A tryptophan, flanked by charged residues, sits on a helix near the C-terminus of the target, a DUF3310 domain-containing protein from Brevibacillus.

Target sequence: MKDEEIEQLRQATQDLEAKLDSFANGILERDQEINRLNEEIGRWQARLEDAVGRLAQYEAEKRSGSVDSIECIDAIFAATTGLTGGQAYSTGAAIEYLWRWSRKGGVEDLRKARWYIDRLIAELEVEAG

Starting antibody Fv: VH: QVQLQESGPGLVKPSETLSLTCTVSGFSVSKYYNHWVRQAPGKGLEWLGVIDYSGYTWYNTPFTSRLTISVDTSKNQFSLKLSSVTAADTAVYYCARGVPYLLDHWGQGTLVTVSS VL: EIVLTQSPDFQSVTPKEKVTITCRASQSIFGFLHWYQQKPDQSPKLLIKHASKLESGIPSRFSGSGSGTDFTLTINSLEAEDAATYYCQQSLNPLWTFGQGTKLEIK

Predicted complex (target, then binder):
Amino acid sequence: MKDEEIEQLRQATQDLEAKLDSFANGILERDQEINRLNEEIGRWQARLEDAVGRLAQYEAEKRSGSVDSIECIDAIFAATTGLTGGQAYSTGAAIEYLWRWSRKGGVEDLRKARWYIDRLIAELEVEAG
Amino acid sequence: QVQLQESGPGLVKPSETLSLTCTVSGFSVSKYYNHWVRQAPGKGLEWLGVIDYSGYTWYNTPFTSRLTISVDTSKNQFSLKLSSVTAADTAVYYCARGVPYLLDHWGQGTLVTVSS
Amino acid sequence: EIVLTQSPDFQSVTPKEKVTITCRASQSIFGFLHWYQQKPDQSPKLLIKHASKLESGIPSRFSGSGSGTDFTLTINSLEAEDAATYYCQQSLNPLWTFGQGTKLEIK
Repeated sequence: MKDEEIEQLRQATQDLEAKLDSFANGILERDQEINRLNEEIGRWQARLEDAVGRLAQYEAEKRSGSVDSIECIDAIFAATTGLTGGQAYSTGAAIEYLWRWSRKGGVEDLRKARWYIDRLIAELEVEAG
Repeated sequence: QVQLQESGPGLVKPSETLSLTCTVSGFSVSKYYNHWVRQAPGKGLEWLGVIDYSGYTWYNTPFTSRLTISVDTSKNQFSLKLSSVTAADTAVYYCARGVPYLLDHWGQGTLVTVSS
Repeated sequence: EIVLTQSPDFQSVTPKEKVTITCRASQSIFGFLHWYQQKPDQSPKLLIKHASKLESGIPSRFSGSGSGTDFTLTINSLEAEDAATYYCQQSLNPLWTFGQGTKLEIK
């Protein structure tokens, strides 16, 4: 073999090794992303199972003539989705007082609910200005 | 042109009732939250309570049994009564206009001394 | 009761320098934190609302930051007229509280 042919083979070997390293790194990155996505799928599956179970319980209670099948916290969660921390807090507080007033605080709870609504309005007017 | 001015006796005897009036101009007491805050000499600010535009009140916990805040919309005034006072109630008393989250205008303050 | 603890209680400062005052809440108050300035023998004046929004007419050397439990008032390039006591106030619920105050004096 000539010295020039040996050097060409050494270079080709180095290029192949670099390609193998690149493929190995790409596989590792894809495996990590697959693991991340599988964990996310698991979290969404758990949420779906919980939601399905709660819906089934609601429908069973409705068929039996049972009272109210929505909890206050569920109403708060639904109403505050996508709101900022401060807006979510004020909205949730107002909902809680409106939810309970006839069974607990009476008119006083209605006035507290109104205070949080007034604050939410004032907050929004400051942000708009 | 928003202005608030405290008025009332500067000296009150122990066990009696401290009574102050805030006269406002440039706004209606019936459209805002109206607050009382006090400051003992050399001390910090202490929030006492608020009356809303429907006459409902919230009082700071230590004062719930002694404090009454009221409003007179025909005179555009709101008032403070603090019963059974002691030397610990000596302070400068401020009235202030509020929105639901802060106090945007304050009165000048009036010193009330509780002494025999 | 929501306790607001300011730091420091007192500070002697040199004009033109940067000053930082902190307010710590005993529980999260989100952004419901406001700052007031009280000059000697005067009524308090609203300075900063919602942790970081300057009140109209307040010099731009004042700024506020923070959320949750830790809040900061900053004065960039202190002026002699800024000698005052500064108070934080929370409005998470209808029962308000003030911090104990931070007194700034000019050296």

All structures and binding changes here are predicted, not measured. H: and L: mark the antibody's heavy and light chains, each numbered sequentially; unprefixed residues are the target's. Each variant is made from, and compared with, the best design so far, called the parent.

Q: True or false: H:Y53F/H:W58N/L:F30L/L:F32I costs the antibody some predicted binding.

A: True, binding is predicted to fall. These substitutions trim or remove aromatic side chains in CDR-H2 and CDR-L1. Neither design can be placed reliably on the target, so contacts cannot explain the loss. The starting design remains the parent.

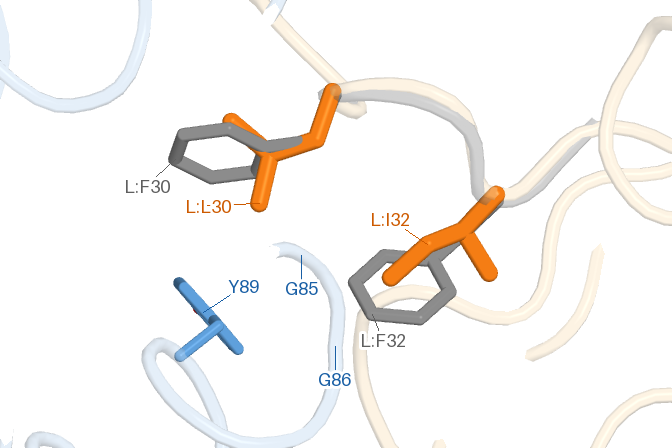
L:F32I/L:F30L near Gly85, Gly86 and Tyr89, with old side chains in gray overlaid on new ones in orange, and target residues in blue. Each close-up shows one of several predicted models, with close polar atoms joined by dashes; some don't hold up in repeat predictions, and the text doesn't count them.

Q: After H:W58Y/L:F32Y/L:S91D/L:N93D, does predicted binding go down?

A: No, it goes up, and a well-defined complex emerges. In CDR-L1, L:Tyr32 lies against Arg119 and hydrogen-bonds to Ser90, Glu123 and the Gly86 backbone, which phenylalanine's side chain cannot do. In CDR-L3, L:Asp93 accepts hydrogen bonds from Tyr89 and Tyr116, while the L:Asp91 backbone bonds to Arg119. H:Tyr58 rests against Trp115. The new polar groups probably help, though none is tested alone. This variant becomes the parent.

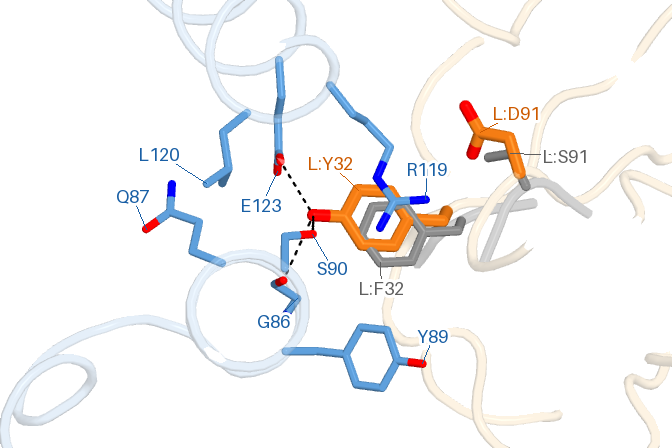
L:F32Y/L:S91D with Gly86, Ser90, Arg119 and Glu123.

Q: Does modelled binding survive H:Y33V/H:S54L/H:Y58K/L:Y32E intact?

A: No, it weakens sharply, leaving no dependable model of the complex. The hydroxyls linking H:Tyr33 to Asp118 and H:Ser54 to Arg114 disappear, as does a ring beside Trp115. L:Glu32 would also bring negative charge near Glu123, a plausible source of repulsion. The parent stays.

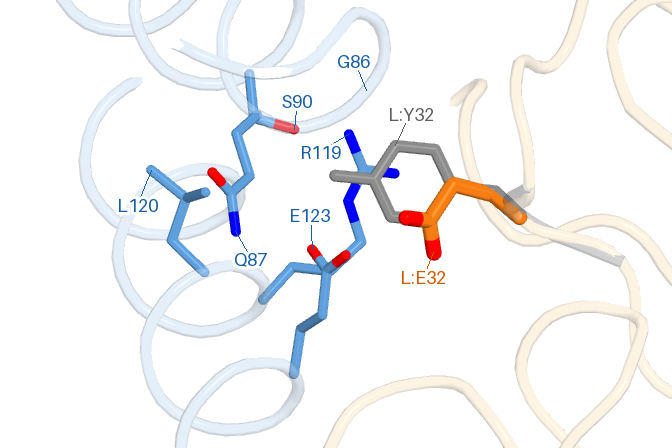
L:Y32E overlaid on the parent complex near Ser90, Arg119 and Glu123.

Q: In which direction does H:Y33L/H:Y101W/L:H50K push predicted binding?

A: Upward. In CDR-H3, H:Trp101 keeps tyrosine's contacts with Trp115 and Arg119, and its larger ring also reaches Tyr116. In CDR-H1, H:Leu33 trades the Asp118 hydrogen bond for contact with Trp115, which H:Asp52 now engages too. L:Lys50 only grazes Glu123, where histidine sat snugly. Better burial of Trp115 may outweigh these losses. All three substitutions carry forward.

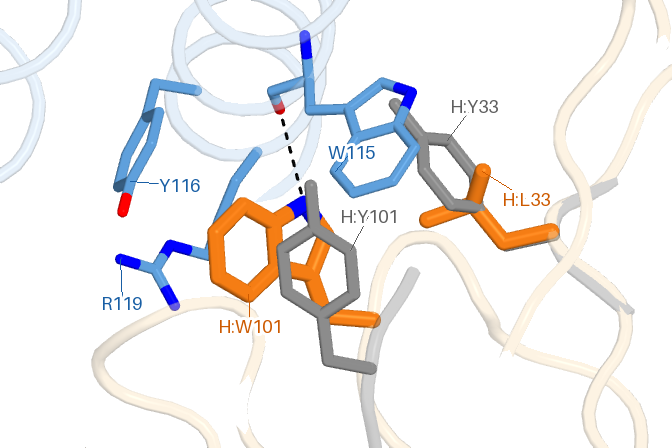
H:Y101W/H:Y33L with Trp115, Tyr116 and Arg119, the old binder overlaid on the new complex.

Q: True or false: H:V50Y/L:K50H/L:K53Y/L:L92M lowers predicted binding.

A: True, and greatly. In the parent, H:Val50 touches Trp115 and L:Leu92 leans on Tyr89, while the two CDR-L2 lysines make little contact. A bulky tyrosine replacing valine might crowd Trp115, but the variant's placement is too uncertain to tell. The parent is kept.

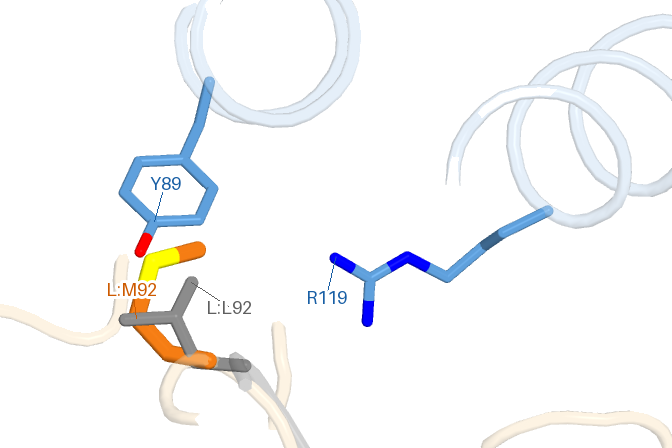
L:L92M overlaid on the parent complex beside Tyr89 and Arg119.

Q: Does computed binding go down after H:L33Y/H:W101N/L:K50H?

A: No, it rises. H:Tyr33 regains its bond to Asp118 while touching Trp115, and L:His50 settles back against Glu123. The small H:Asn101 contacts only Trp115. Around that tryptophan, H:Pro100 gains contact as H:Asp52 and H:Tyr58 lose it.

Two substitutions are reversions, so this design differs from the second variant only by H:Y101N. Asparagine is therefore favored over tyrosine in this setting, perhaps because it lets neighboring loops fit better. This is the new parent.

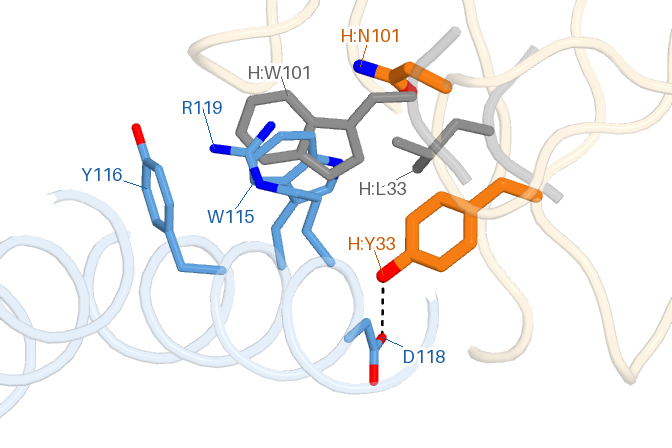
H:W101N/H:L33Y with Trp115, Tyr116, Asp118 and Arg119.

Q: Does predicted binding come through H:Y33K/H:S54Y/L:F30V/L:H50N intact?

A: No, it drops steeply, and no clear binding mode remains. The substitutions remove rings that meet Trp115 and Asp118 (H:Tyr33), Glu123 (L:His50), and Gly85, Gly86 and Tyr89 (L:Phe30). Glycines expose a flat surface that valine probably covers poorly. Tyrosine may also be too large where H:Ser54 bonds to Arg114. Nothing carries forward.

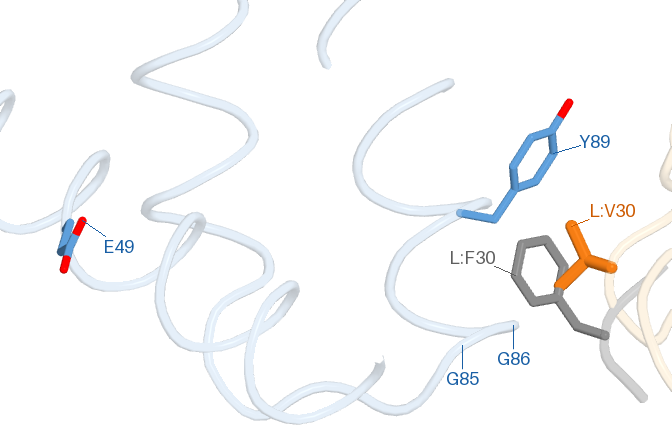
L:F30V with Gly85, Gly86 and Tyr89.

Q: Which way does H:Y53H/L:K53I/L:D93V/L:P94M move modelled binding?

A: Far downward, with no trustworthy structure to inspect. Valine cannot accept the hydrogen bonds L:Asp93 receives from Tyr89 and Tyr116, and histidine may fall short of Asp118, which H:Tyr53 reaches. L:Lys53, beside Val126, and L:Pro94, beside Trp115 and Tyr116, change too, so blame cannot be assigned. The parent stands.

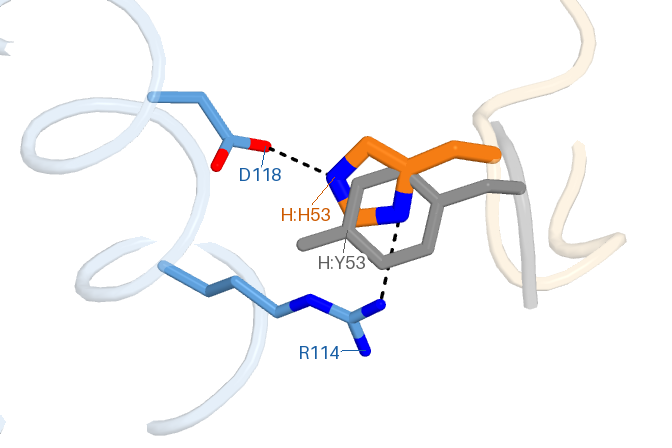
H:Y53H with Arg114 and Asp118.

Q: True or false: H:Y56N/H:P100D/L:F30I/L:Y32F is expected to cost binding.

A: True, the predicted loss is large, and the complex becomes uncertain. L:Phe32 lacks the hydroxyl that served Gly86, Ser90 and Glu123. H:Asp100 puts charge where proline nestled against Trp115 and Arg119, and the rings of H:Tyr56 and L:Phe30 are gone from Arg111 and the glycine patch, respectively. Any of these could contribute. The parent is unchanged.

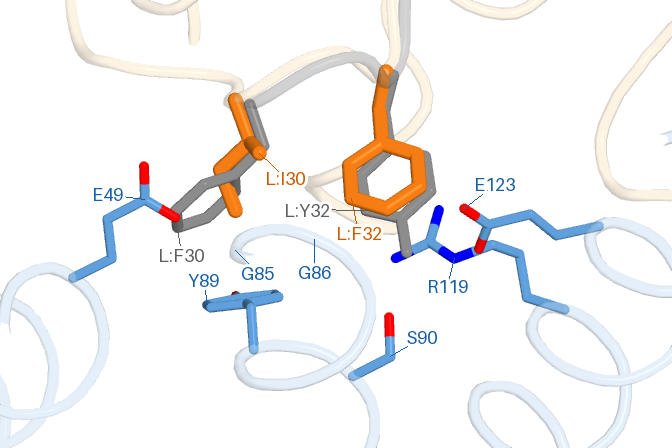
L:Y32F/L:F30I overlaid on the parent complex near Gly86, Tyr89, Ser90 and Glu123.

Q: After H:N34H/H:N101Y/L:D93N/L:P94M, does predicted binding fall?

A: Yes, a long way, and the antibody cannot be positioned reliably. H:N101Y undoes an earlier gain, and neutral L:Asn93 may accept hydrogen bonds from the target's tyrosines less strongly than aspartate. H:Asn34 has no consistent target contact, and the effects of replacing it and L:Pro94 are unresolved. The parent stays.

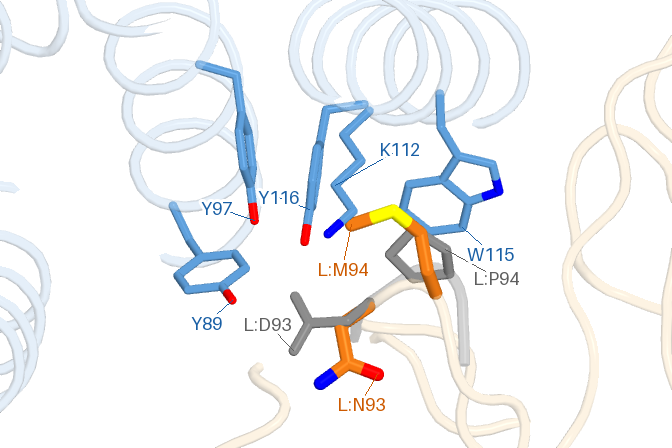
L:P94M/L:D93N overlaid on the parent complex near Tyr89, Lys112, Trp115 and Tyr116.

Q: Does computed binding survive H:Y56W/H:Y58F/L:D91E intact?

A: No, it weakens. H:Trp56 still bonds to Glu108 and lies along Arg111, H:Phe58 is as peripheral as the tyrosine it replaces, and L:Glu91 keeps the parent's salt bridge to Arg119. With so much preserved, the contacts do not explain the decline. The variant is set aside.

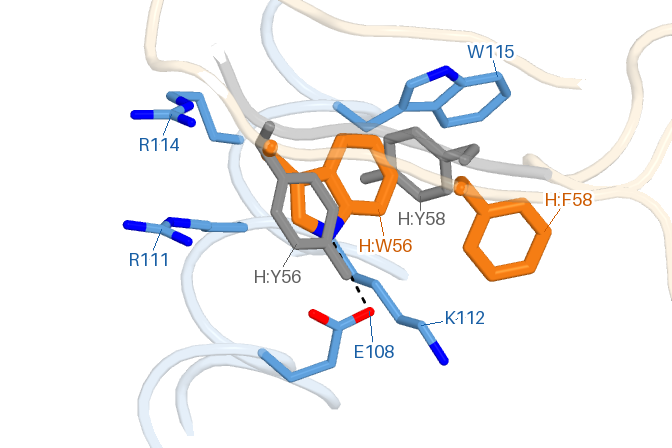
H:Y56W/H:Y58F with Glu108, Arg111, Lys112 and Trp115.

Q: In which direction does L:F30L/L:K49L/L:K53N/L:P94R push predicted binding?

A: Steeply downward, with no settled binding mode. The glycine patch loses its aromatic cover, and both lysines touching Val126, including framework residue L:Lys49, are replaced. L:Arg94 may also fit badly in proline's place beside Trp115 and Tyr116. The parent is retained.

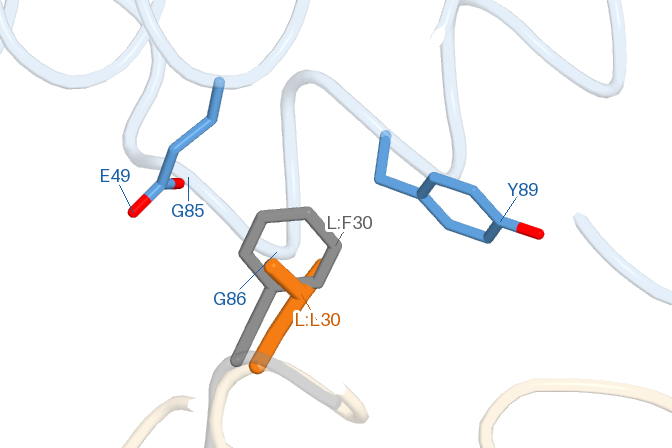
L:F30L overlaid on the parent complex near Gly85, Gly86 and Tyr89.

Q: True or false: H:N101Y/L:D91S/L:L92G/L:D93N reduces modelled binding.

A: True, severely, and the variant's placement is unclear. CDR-L3 loses the charge paired with Arg119, the leucine against Tyr89 and the carboxylate bridging Tyr89 and Tyr116. Glycine may loosen the loop, and the less favored H:Tyr101 returns. None of this is kept.

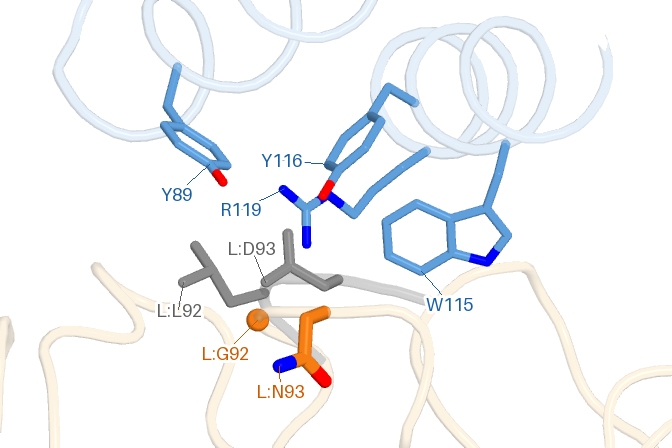
L:D93N/L:L92G with Tyr89, Tyr116 and Arg119.

Q: Does predicted binding go down after H:Y56F/H:V99R/L:H50I/L:P94M?

A: No, it goes up. Whereas H:Val99 only brushes Ala122, the long, positive H:Arg99 forms a salt bridge with Glu125. L:Ile50 keeps contact with Glu123 and adds nonpolar Val126. H:Phe56 gives up the Glu108 hydrogen bond but lies against Glu108 and Arg111, and L:Met94 retains Trp115 while exchanging Tyr116 for Lys112.

The salt bridge is a plausible contributor, though not isolated. L:P94M, present in two earlier losses, is evidently tolerated in this combination. This variant becomes the parent.

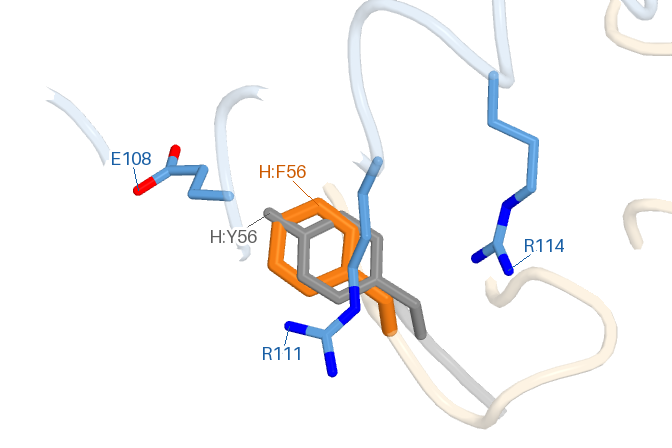
H:Y56F with Glu108, Arg111 and Arg114.

Q: Does modelled binding survive H:D52N/L:F30T/L:Y32V/L:D93S intact?

A: No, it weakens greatly, and no reliable complex is found. H:Asn52 cannot keep aspartate's salt bridge with Arg114, both CDR-L1 rings over Gly86 are removed, and L:Ser93 is probably too short to bridge Tyr89 and Tyr116. The parent stands.

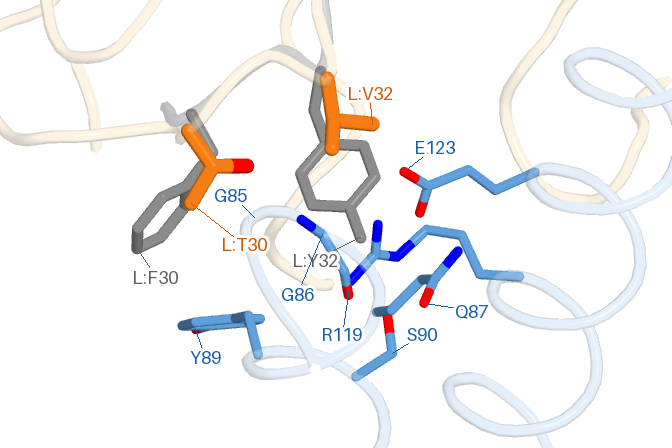
L:Y32V/L:F30T with Gly86, Tyr89, Ser90, Arg119 and Glu123.

The best design overall is the fourteenth variant, predicted to bind far better than the start. It carries H:Y56F/H:W58Y/H:V99R/H:Y101N/L:F32Y/L:H50I/L:S91D/L:N93D/L:P94M.

Final sequence: VH: QVQLQESGPGLVKPSETLSLTCTVSGFSVSKYYNHWVRQAPGKGLEWLGVIDYSGFTYYNTPFTSRLTISVDTSKNQFSLKLSSVTAADTAVYYCARGRPNLLDHWGQGTLVTVSS VL: EIVLTQSPDFQSVTPKEKVTITCRASQSIFGYLHWYQQKPDQSPKLLIKIASKLESGIPSRFSGSGSGTDFTLTINSLEAEDAATYYCQQDLDMLWTFGQGTKLEIK

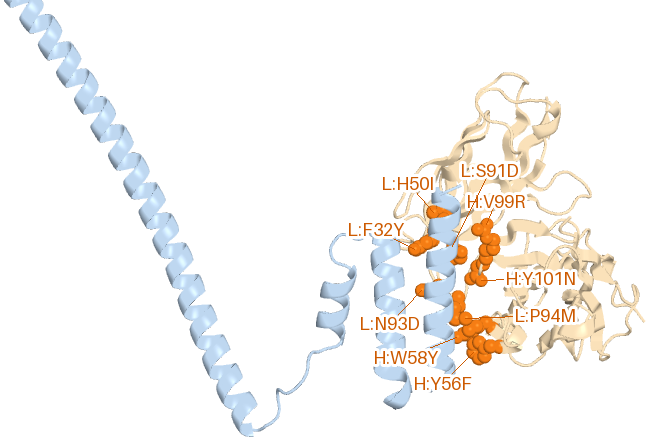
The final complex, with the target pale blue, the antibody pale orange and side chains that differ from the start as orange spheres.

The predictions favor surrounding Trp115 with H:Tyr33, H:Pro100, a compact H:Asn101 and a nonpolar residue such as L:Met94. They favor rings over the glycine patch: L:Phe30, and L:Tyr32 with its hydroxyl reaching Ser90 and Glu123. L:Asp93 supplies a carboxylate for Tyr89 and Tyr116, with L:Leu92 alongside. Along the charged helix, the preferred design pairs H:Asp52 and H:Ser54 with Arg114, H:Tyr33 and H:Tyr53 with Asp118, the CDR-L3 backbone with Arg119, and H:Arg99 with Glu125, while H:Phe56 and L:Ile50 provide nonpolar cover at either end.

Because substitutions come in groups, most single-position preferences are inferences. With that caution, the predictions favor avoiding aliphatic replacements for the CDR-L1 rings, neutral replacements for L:Asp93, and new charges pressed against Trp115.